# Substitutions in a nanobody designed against sporulation protein YabP

The target is the bacterial sporulation protein YabP: MEEKVRVKRPHRLNMEDRKRIDFTGITDVVSFDPVKVVLESDYGHITIKGEGLHVNRLSVEKGELDLDGRVDSVCYSEAGMKNKQDSFMSRLLR

The starting nanobody, numbered sequentially along its chain, is: QVQLVESGGGLVQVGGSLRLSCVVSGSVSSRDILGWYRQAPGKRREMVADILDTGVASYAGSVKGRFTISRDNAKKTSYLQMNNVKPEDTGVYYCRLVGERQYWGQGTQVTVSS

Predicted complex (target, then binder):
């Protein structure tokens, strides 16, 4: 009943001077503001924290995103997959 | 060619309200970010607000709670509602579109007077 792991889009991150990040393999922009940007990829959600963050280029078809601003951290998480299994199992046990 | 045309700028008294509009013409990607930036004399251009095609919005701290960005995707238009304006809100307001490329409008002047 679990979904098969699909072929993941290649993902790369290139950061220059903590002032610019170029991403590939981005599937969506979940949320954003000048101190926090949340992106979606096949390798999980990516949370970027900093100051003055703004998106300079976005191509969802190519999976590319360019971000400018002072970057303080980049953190990956596995958001979504556990919730999907839990929701499915909850329905079955009813 | 993509063109961005701002309108709605002008003189407004402190504490008053003003609504800016930006109409996008030309061919753009299916996913984009529309935004408003501003530049005061002697300062760098700064972000004011951004809005995704989904309606998710973000604001600079200095305008949060006073300004609201919205968009009408059918009309290819973004709006900036400026409430309770302050003298520091004075500047040239630029519309920005971000997709495969970044596009800017020519700007519209907002002047807050006492």
């Amino acid at each position: 009943m679990e979904e098969k792991v699909r072929v993941k889009r290649p993902h790369r991150l290139n950061m220059e001077d903590r002032k610019r990040i170029d991403f590939t393999g981005i599937t969506d922009v979940v949320s954003f503001d000048p101190v926090k940007v949340v992106l979606e990829s096949d390798y999980g959600h990516i949370t970027i924290k900093g100051e003055g963050l703004h998106v300079n280029r976005l191509s969802v078809e190519k999976g590319e995103l360019d971000l400018d601003g002072r970057v303080d951290s980049v953190c990956y998480s596995e958001a979504g997959m556990k919730n999907k299994q839990d929701s499915f199992m909850s329905r079955l046990l009813r | 060619q993509v063109q961005l045309v701002e309108s709605g700028g002008g003189l407004v008294q402190v504490g008053g309200s003003l609504r800016l509009s930006c109409v996008v013409s030309g061919s753009v990607s299916s996913r984009d970010i529309l935004g408003w930036y501003r530049q005061a004399p002697g300062k760098r251009r700064e972000m004011v607000a951004d809005i995704l095609d989904t309606g998710v919005a973000s604001y600079a701290g200095s305008v949060k709670g006073r300004f609201t960005i919205s968009r009408d995707n059918a009309k290819k238009t973004s709006y900036l509602q400026m409430n309770n304006v302050k003298p520091e809100d004075t500047g040239v307001y630029y519309c920005r579109l971000v997709g495969e490329r970044q596009y800017w409008g020519q700007g519209t002047q907002v002047t807050v007077s006492s």

All structures and binding outcomes here are computed predictions, with no experimental measurement behind them.

## CDR contacts along the target strands

The first candidate, R31F/G99Y, is predicted to impair binding. In the starting nanobody, which serves as the working design, R31 of CDR1 forms a salt bridge with target D28 and rests against target V60, while G99 of CDR3 makes a backbone-to-backbone hydrogen bond with target L58. Phenylalanine cannot form the salt bridge, and tyrosine may crowd the backbone pairing. The candidate cannot be placed reliably on the target, however, and the two effects cannot be separated.

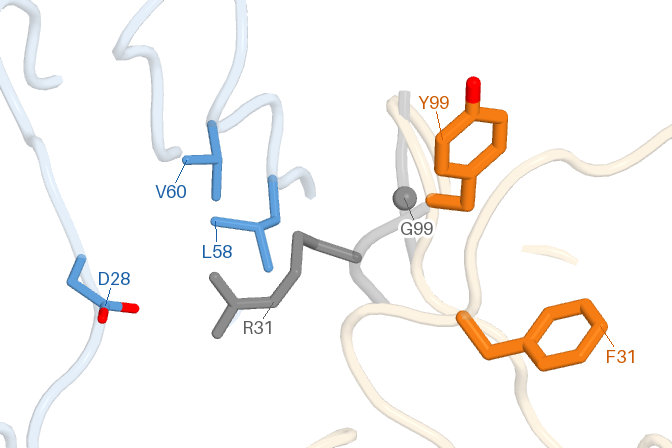
R31F/G99Y overlaid on the working design's pose, with old side chains in gray, new ones in orange, and target D28, L58 and V60 in blue. The close-ups each come from a single predicted structure, whose polar contacts are dashed; only those that persist from model to model count as bonds in the text.

L52F/V98S is also predicted to impair binding. Binder L52 in CDR2 lies against target V29 and F32, and binder V98 in CDR3 sits along target V55, N56 and R57. No dependable binding geometry emerges for the candidate. The larger ring may fit poorly, or the small, polar serine may leave the target strand less well covered.

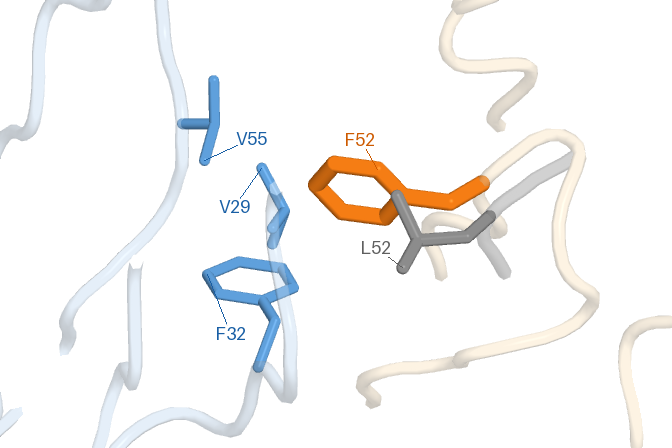
L52F with target V29, F32 and V55.

The CDR2 pair I51L/L52Y is predicted to impair binding severely. Binder I51 only grazes target F32, so the more direct change is the replacement of L52 beside target V29 and F32. The new contacts are uncertain. A second setback with an aromatic residue at position 52 suggests limited room there, although neither ring is tested alone.

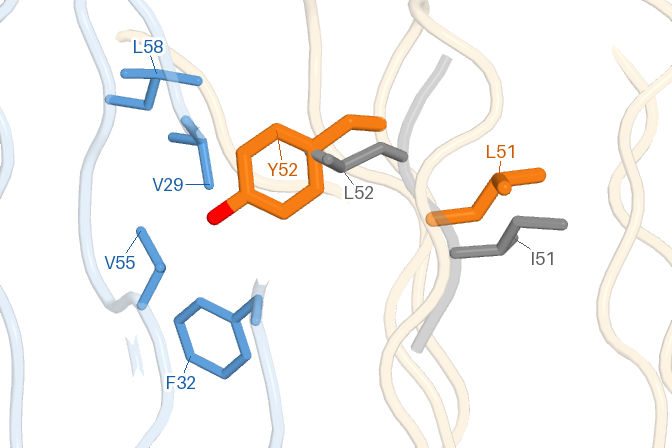
I51L/L52Y with target V29, F32, V55 and L58.

## The interface rim and the CDR3 backbone

Y59N/G99S leaves predicted binding about the same, and the working design is retained. At binder position 59 in CDR2, asparagine brushes target P34 as lightly as tyrosine does. Binder S99 keeps the main-chain hydrogen bond to target L58, so this pairing apparently accommodates a small side chain and does not require glycine.

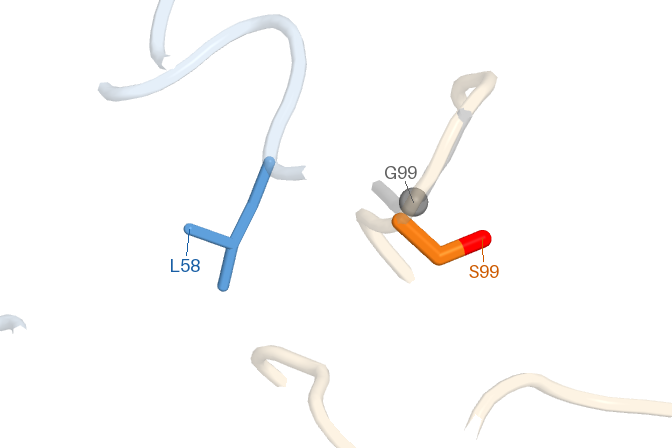
G99S, from Y59N/G99S, with target L58.

With Y59I/G99S, predicted binding is again essentially unchanged. Binder I59 makes only marginal contact with target P34, and the backbone bond from S99 to target L58 persists. Position 59 thus seems indifferent to whether its side chain is aromatic, polar or aliphatic. Neither substitution is carried forward.

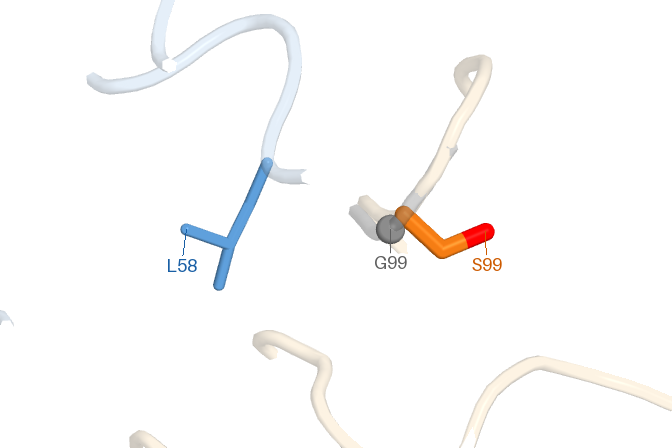
G99S, from Y59I/G99S, with target L58.

The CDR1 substitution D32M has no appreciable effect on predicted binding and is not kept. Binder D32 scarcely reaches target L58, and methionine finds no stable partner on the target. The acidic side chain therefore appears dispensable, while a flexible nonpolar one adds nothing evident.

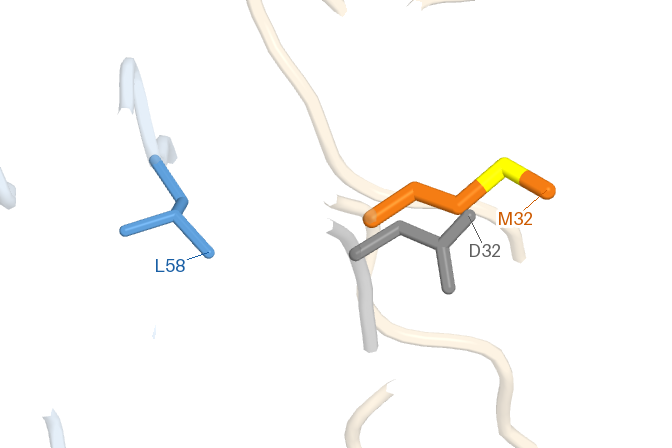
D32M with target L58.

## The nonpolar patch and its polar neighbours

R31Y/I33W, both in CDR1, is predicted to impair binding greatly. It removes the arginine that meets target D28 and V60, together with the isoleucine that nestles against target V55 and L58. The modelled complex is too uncertain to assign new contacts. Tryptophan may be too bulky for this aliphatic patch, and the loss of arginine may add to the cost.

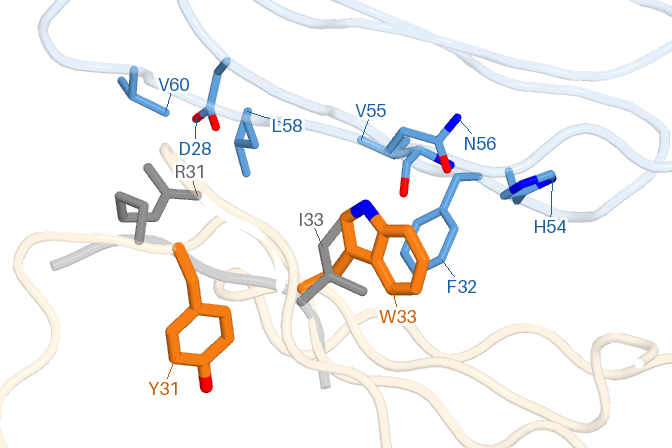
R31Y/I33W overlaid on the working design's pose, with nearby target residues including D28, V55, L58 and V60.

The next candidate, S58D/E100N, is predicted to impair binding. Binder S58 in CDR2 hydrogen-bonds to the backbone of target F32 and lies against target F32 and D33. Binder E100 in CDR3 touches and hydrogen-bonds to target S59, and forms a salt bridge with target K62. Without a trustworthy pose, the explanation rests on chemistry: aspartate would bring a negative charge close to target D33, and the shorter, neutral asparagine cannot preserve the salt bridge.

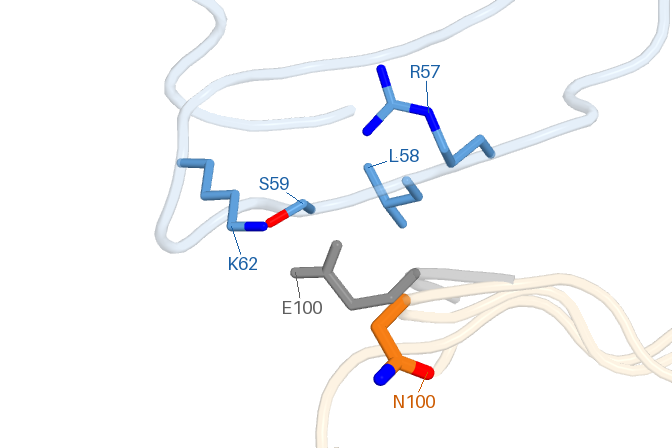
E100N overlaid on the working design's pose, with target R57, L58, S59 and K62.

L52D makes little difference to predicted binding and is not adopted. Of leucine's contacts, aspartate keeps target F32 and loses target V29, while binder V56 gains contact with target F32. That gain may offset the loss. Tolerance of a small, charged residue suggests that position 52 is more sensitive to bulk than to polarity.

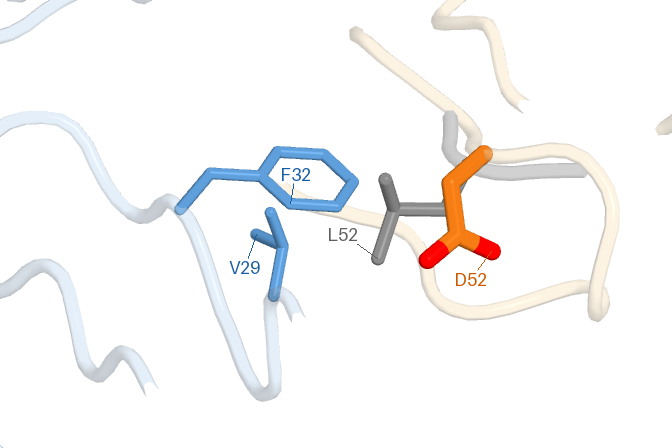
L52D with target V29 and F32.

For R31K/I33K, the prediction is strongly impaired binding. The candidate has no well-defined placement, so it is unclear whether K31 could replace arginine against target D28 and V60, even though it preserves the charge. At binder position 33, lysine would put a charge against the nonpolar target V55 and L58. The cost of stripping water from that charge is a plausible contributor.

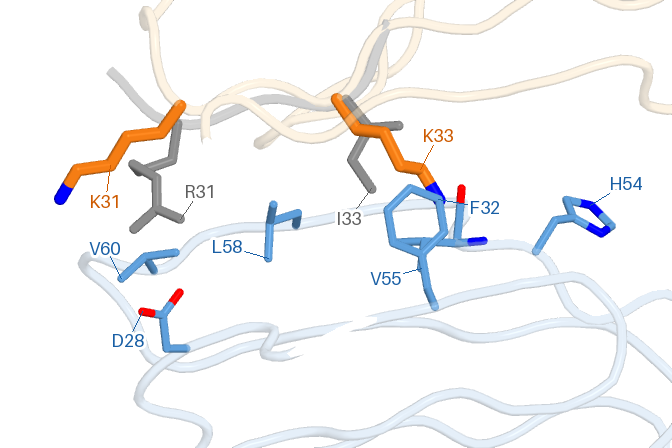
R31K/I33K overlaid on the working design's pose, with nearby target residues including D28, V55, L58 and V60.

On its own, V98E is predicted to impair binding sharply. Valine's contacts with target V55, N56 and R57 give way to a complex with no reliable geometry. Here the effect belongs to a single position. A compact, β-branched residue probably suits close packing along the target strand, next to the backbone bond from binder G99, better than a long, charged one does. The earlier candidate containing V98S is consistent with this reading.

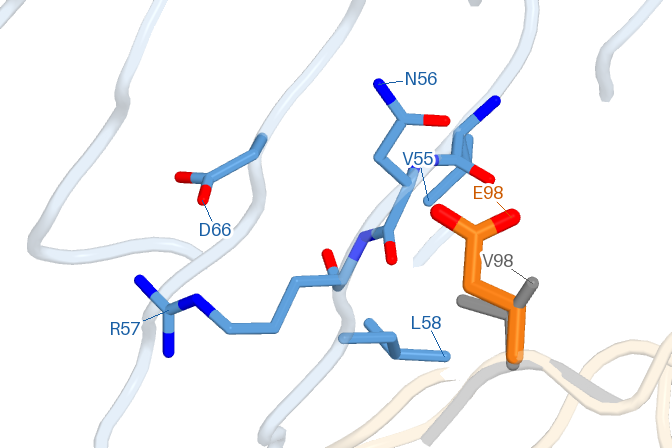
V98E overlaid on the working design's pose, with target V55, N56, R57, L58 and D66.

I33M/R96Y is predicted to impair binding. Methionine at binder position 33 contacts target F32 instead of target V55 and L58. In CDR3, binder R96 donates a hydrogen bond to the backbone of target V55, whereas tyrosine merely skims target V55 and N56. Both substitutions give up an interaction with the same strand, and either could account for the result.

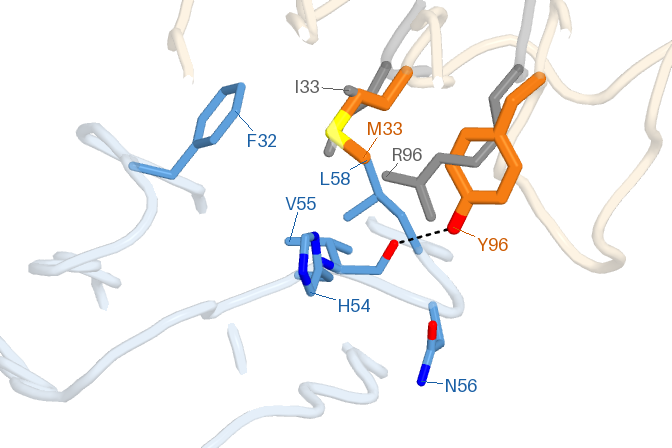
I33M/R96Y with target F32, H54, V55, N56 and L58.

## Target F32 and the adjoining CDR loops

The CDR2 pair D50E/A57T is predicted to improve binding and becomes the working design. Binder E50 rests against target F32, as aspartate does, and T57, like alanine, hardly reaches it. Binder V56 now also meets that ring. The slightly larger side chains may settle CDR2 around it, but the same V56 contact appears with L52D without a net benefit. The contacts therefore do not fully explain the gain, and neither substitution can be credited alone.

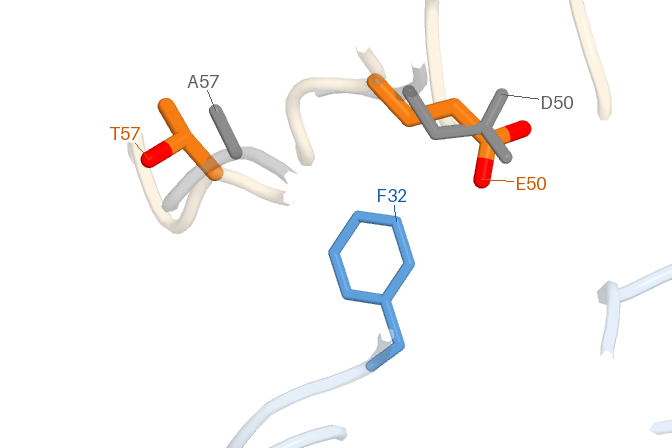
D50E/A57T with target F32.

Added to this working design, R31Y is predicted to impair binding and is dropped. Arginine's salt bridge to target D28 and its contact with target V60 disappear, and tyrosine makes no lasting contact in their place. Binder I33 also loses a contact with target F32 that is present in the working design. This single substitution suggests that arginine's flexible reach, its charge, or both are useful here.

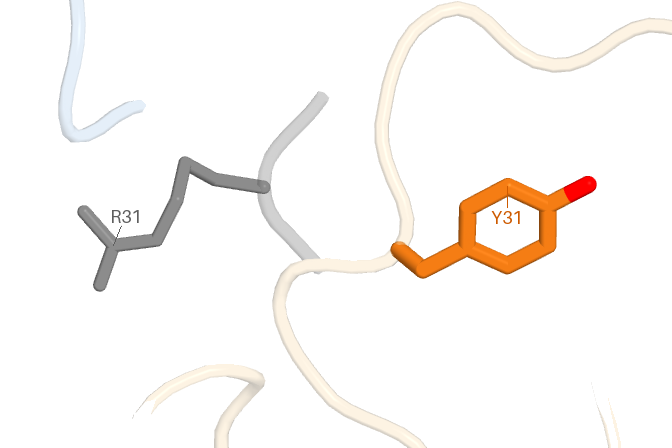
R31Y, with the working design overlaid on the candidate's pose and no target residue close enough to be drawn.

I33L/Q102L is predicted to improve binding, and both substitutions are carried forward. Binder I33 contacts target F32, V55 and L58, and leucine retains F32 and V55. Binder position 102 in CDR3 stays at the fringe of target N56. Elsewhere, Y37 of the binder framework gains both a hydrogen bond and packing with target H54. Leucine preserves nonpolar character with different branching, which might permit a small shift that engages Y37, but its role cannot be separated from that of Q102L.

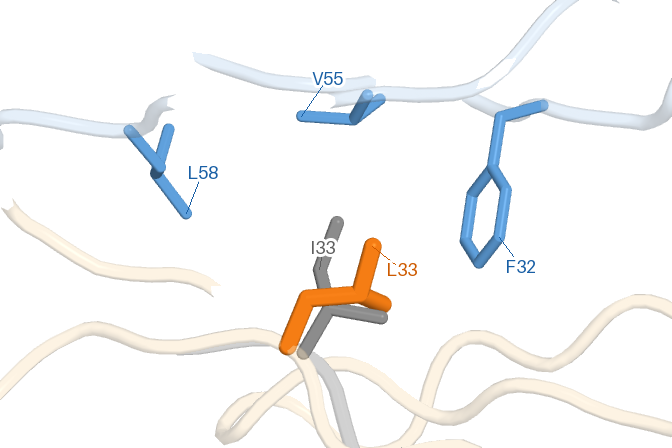
I33L with target F32, V55 and L58.

In CDR1, D32P is predicted to improve binding and joins the working design. Aspartate's glancing contact with target L58 is lost, and proline has no consistent contact of its own. Binder E100 also ceases to pack against target S59, so the contacts do not explain the improvement. Since D32M removes the same charge without benefit, albeit in an earlier background, proline's restriction of the loop backbone is a more plausible cause than charge removal.

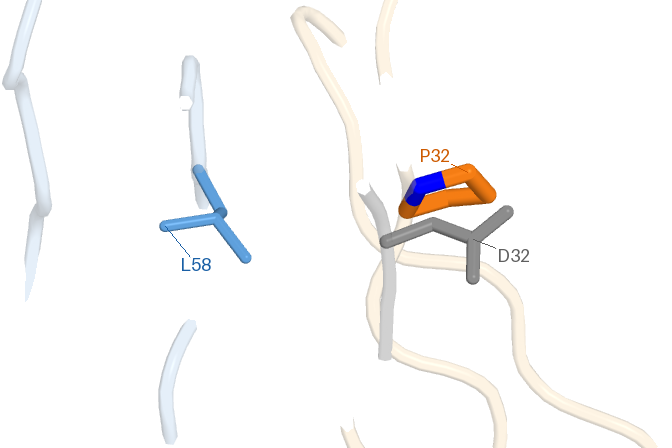
D32P with target L58.

## The interface as a whole

The best design overall carries D32P/I33L/D50E/A57T/Q102L. Together, these substitutions are predicted to improve binding greatly over the starting nanobody, and the interface is modelled with moderate confidence.

Its sequence is: QVQLVESGGGLVQVGGSLRLSCVVSGSVSSRPLLGWYRQAPGKRREMVAEILDTGVTSYAGSVKGRFTISRDNAKKTSYLQMNNVKPEDTGVYYCRLVGERLYWGQGTQVTVSS

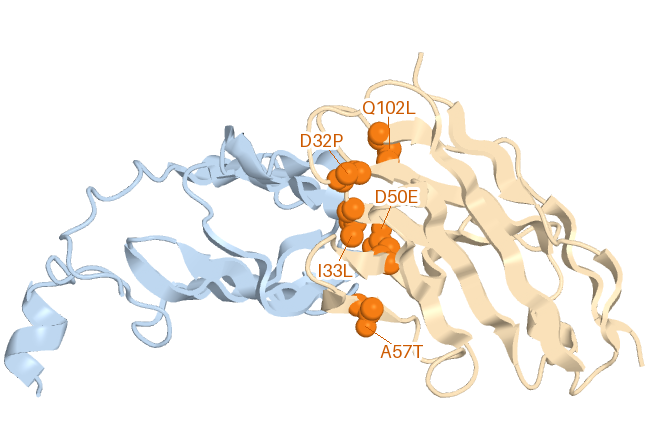
The final complex, with the target in pale blue, the binder in pale orange, and side chains that differ from the start as orange spheres.

The predictions favor a binder that surrounds target F32 and lies closely along the target segment from H54 to S59. Binder L33, E50, L52, V56 and S58 gather around that phenylalanine, with S58 also bonding to its backbone. From the binder framework, M47 covers target P34 and Y37 engages target H54. A medium-sized, branched aliphatic residue appears to suit binder position 33. Glutamate at 50 is favored together with threonine at 57, and proline at 32 seems to help indirectly.

In CDR3, the predictions favor a compact nonpolar residue at 98 and a small one at 99, whose backbone pairs with target L58. Long, charged side chains flank them. Binder R96 hydrogen-bonds to target N56 and the backbone of target V55, while binder E100 bonds to target S59 and forms salt bridges with target R57 and K62, despite the like charge of target E64 nearby. Arginine remains the favored residue at binder position 31, although in the final model it rests on target V60 without the salt bridge to target D28.

The clearest things to avoid are glutamate at binder position 98 and tyrosine at 31, each predicted to impair binding on its own. With less certainty, because they occur only in paired substitutions, the predictions also disfavor aromatic rings at 52, 96 or 99, tryptophan, lysine or methionine at 33, and aspartate at 58 combined with loss of the negative charge at 100.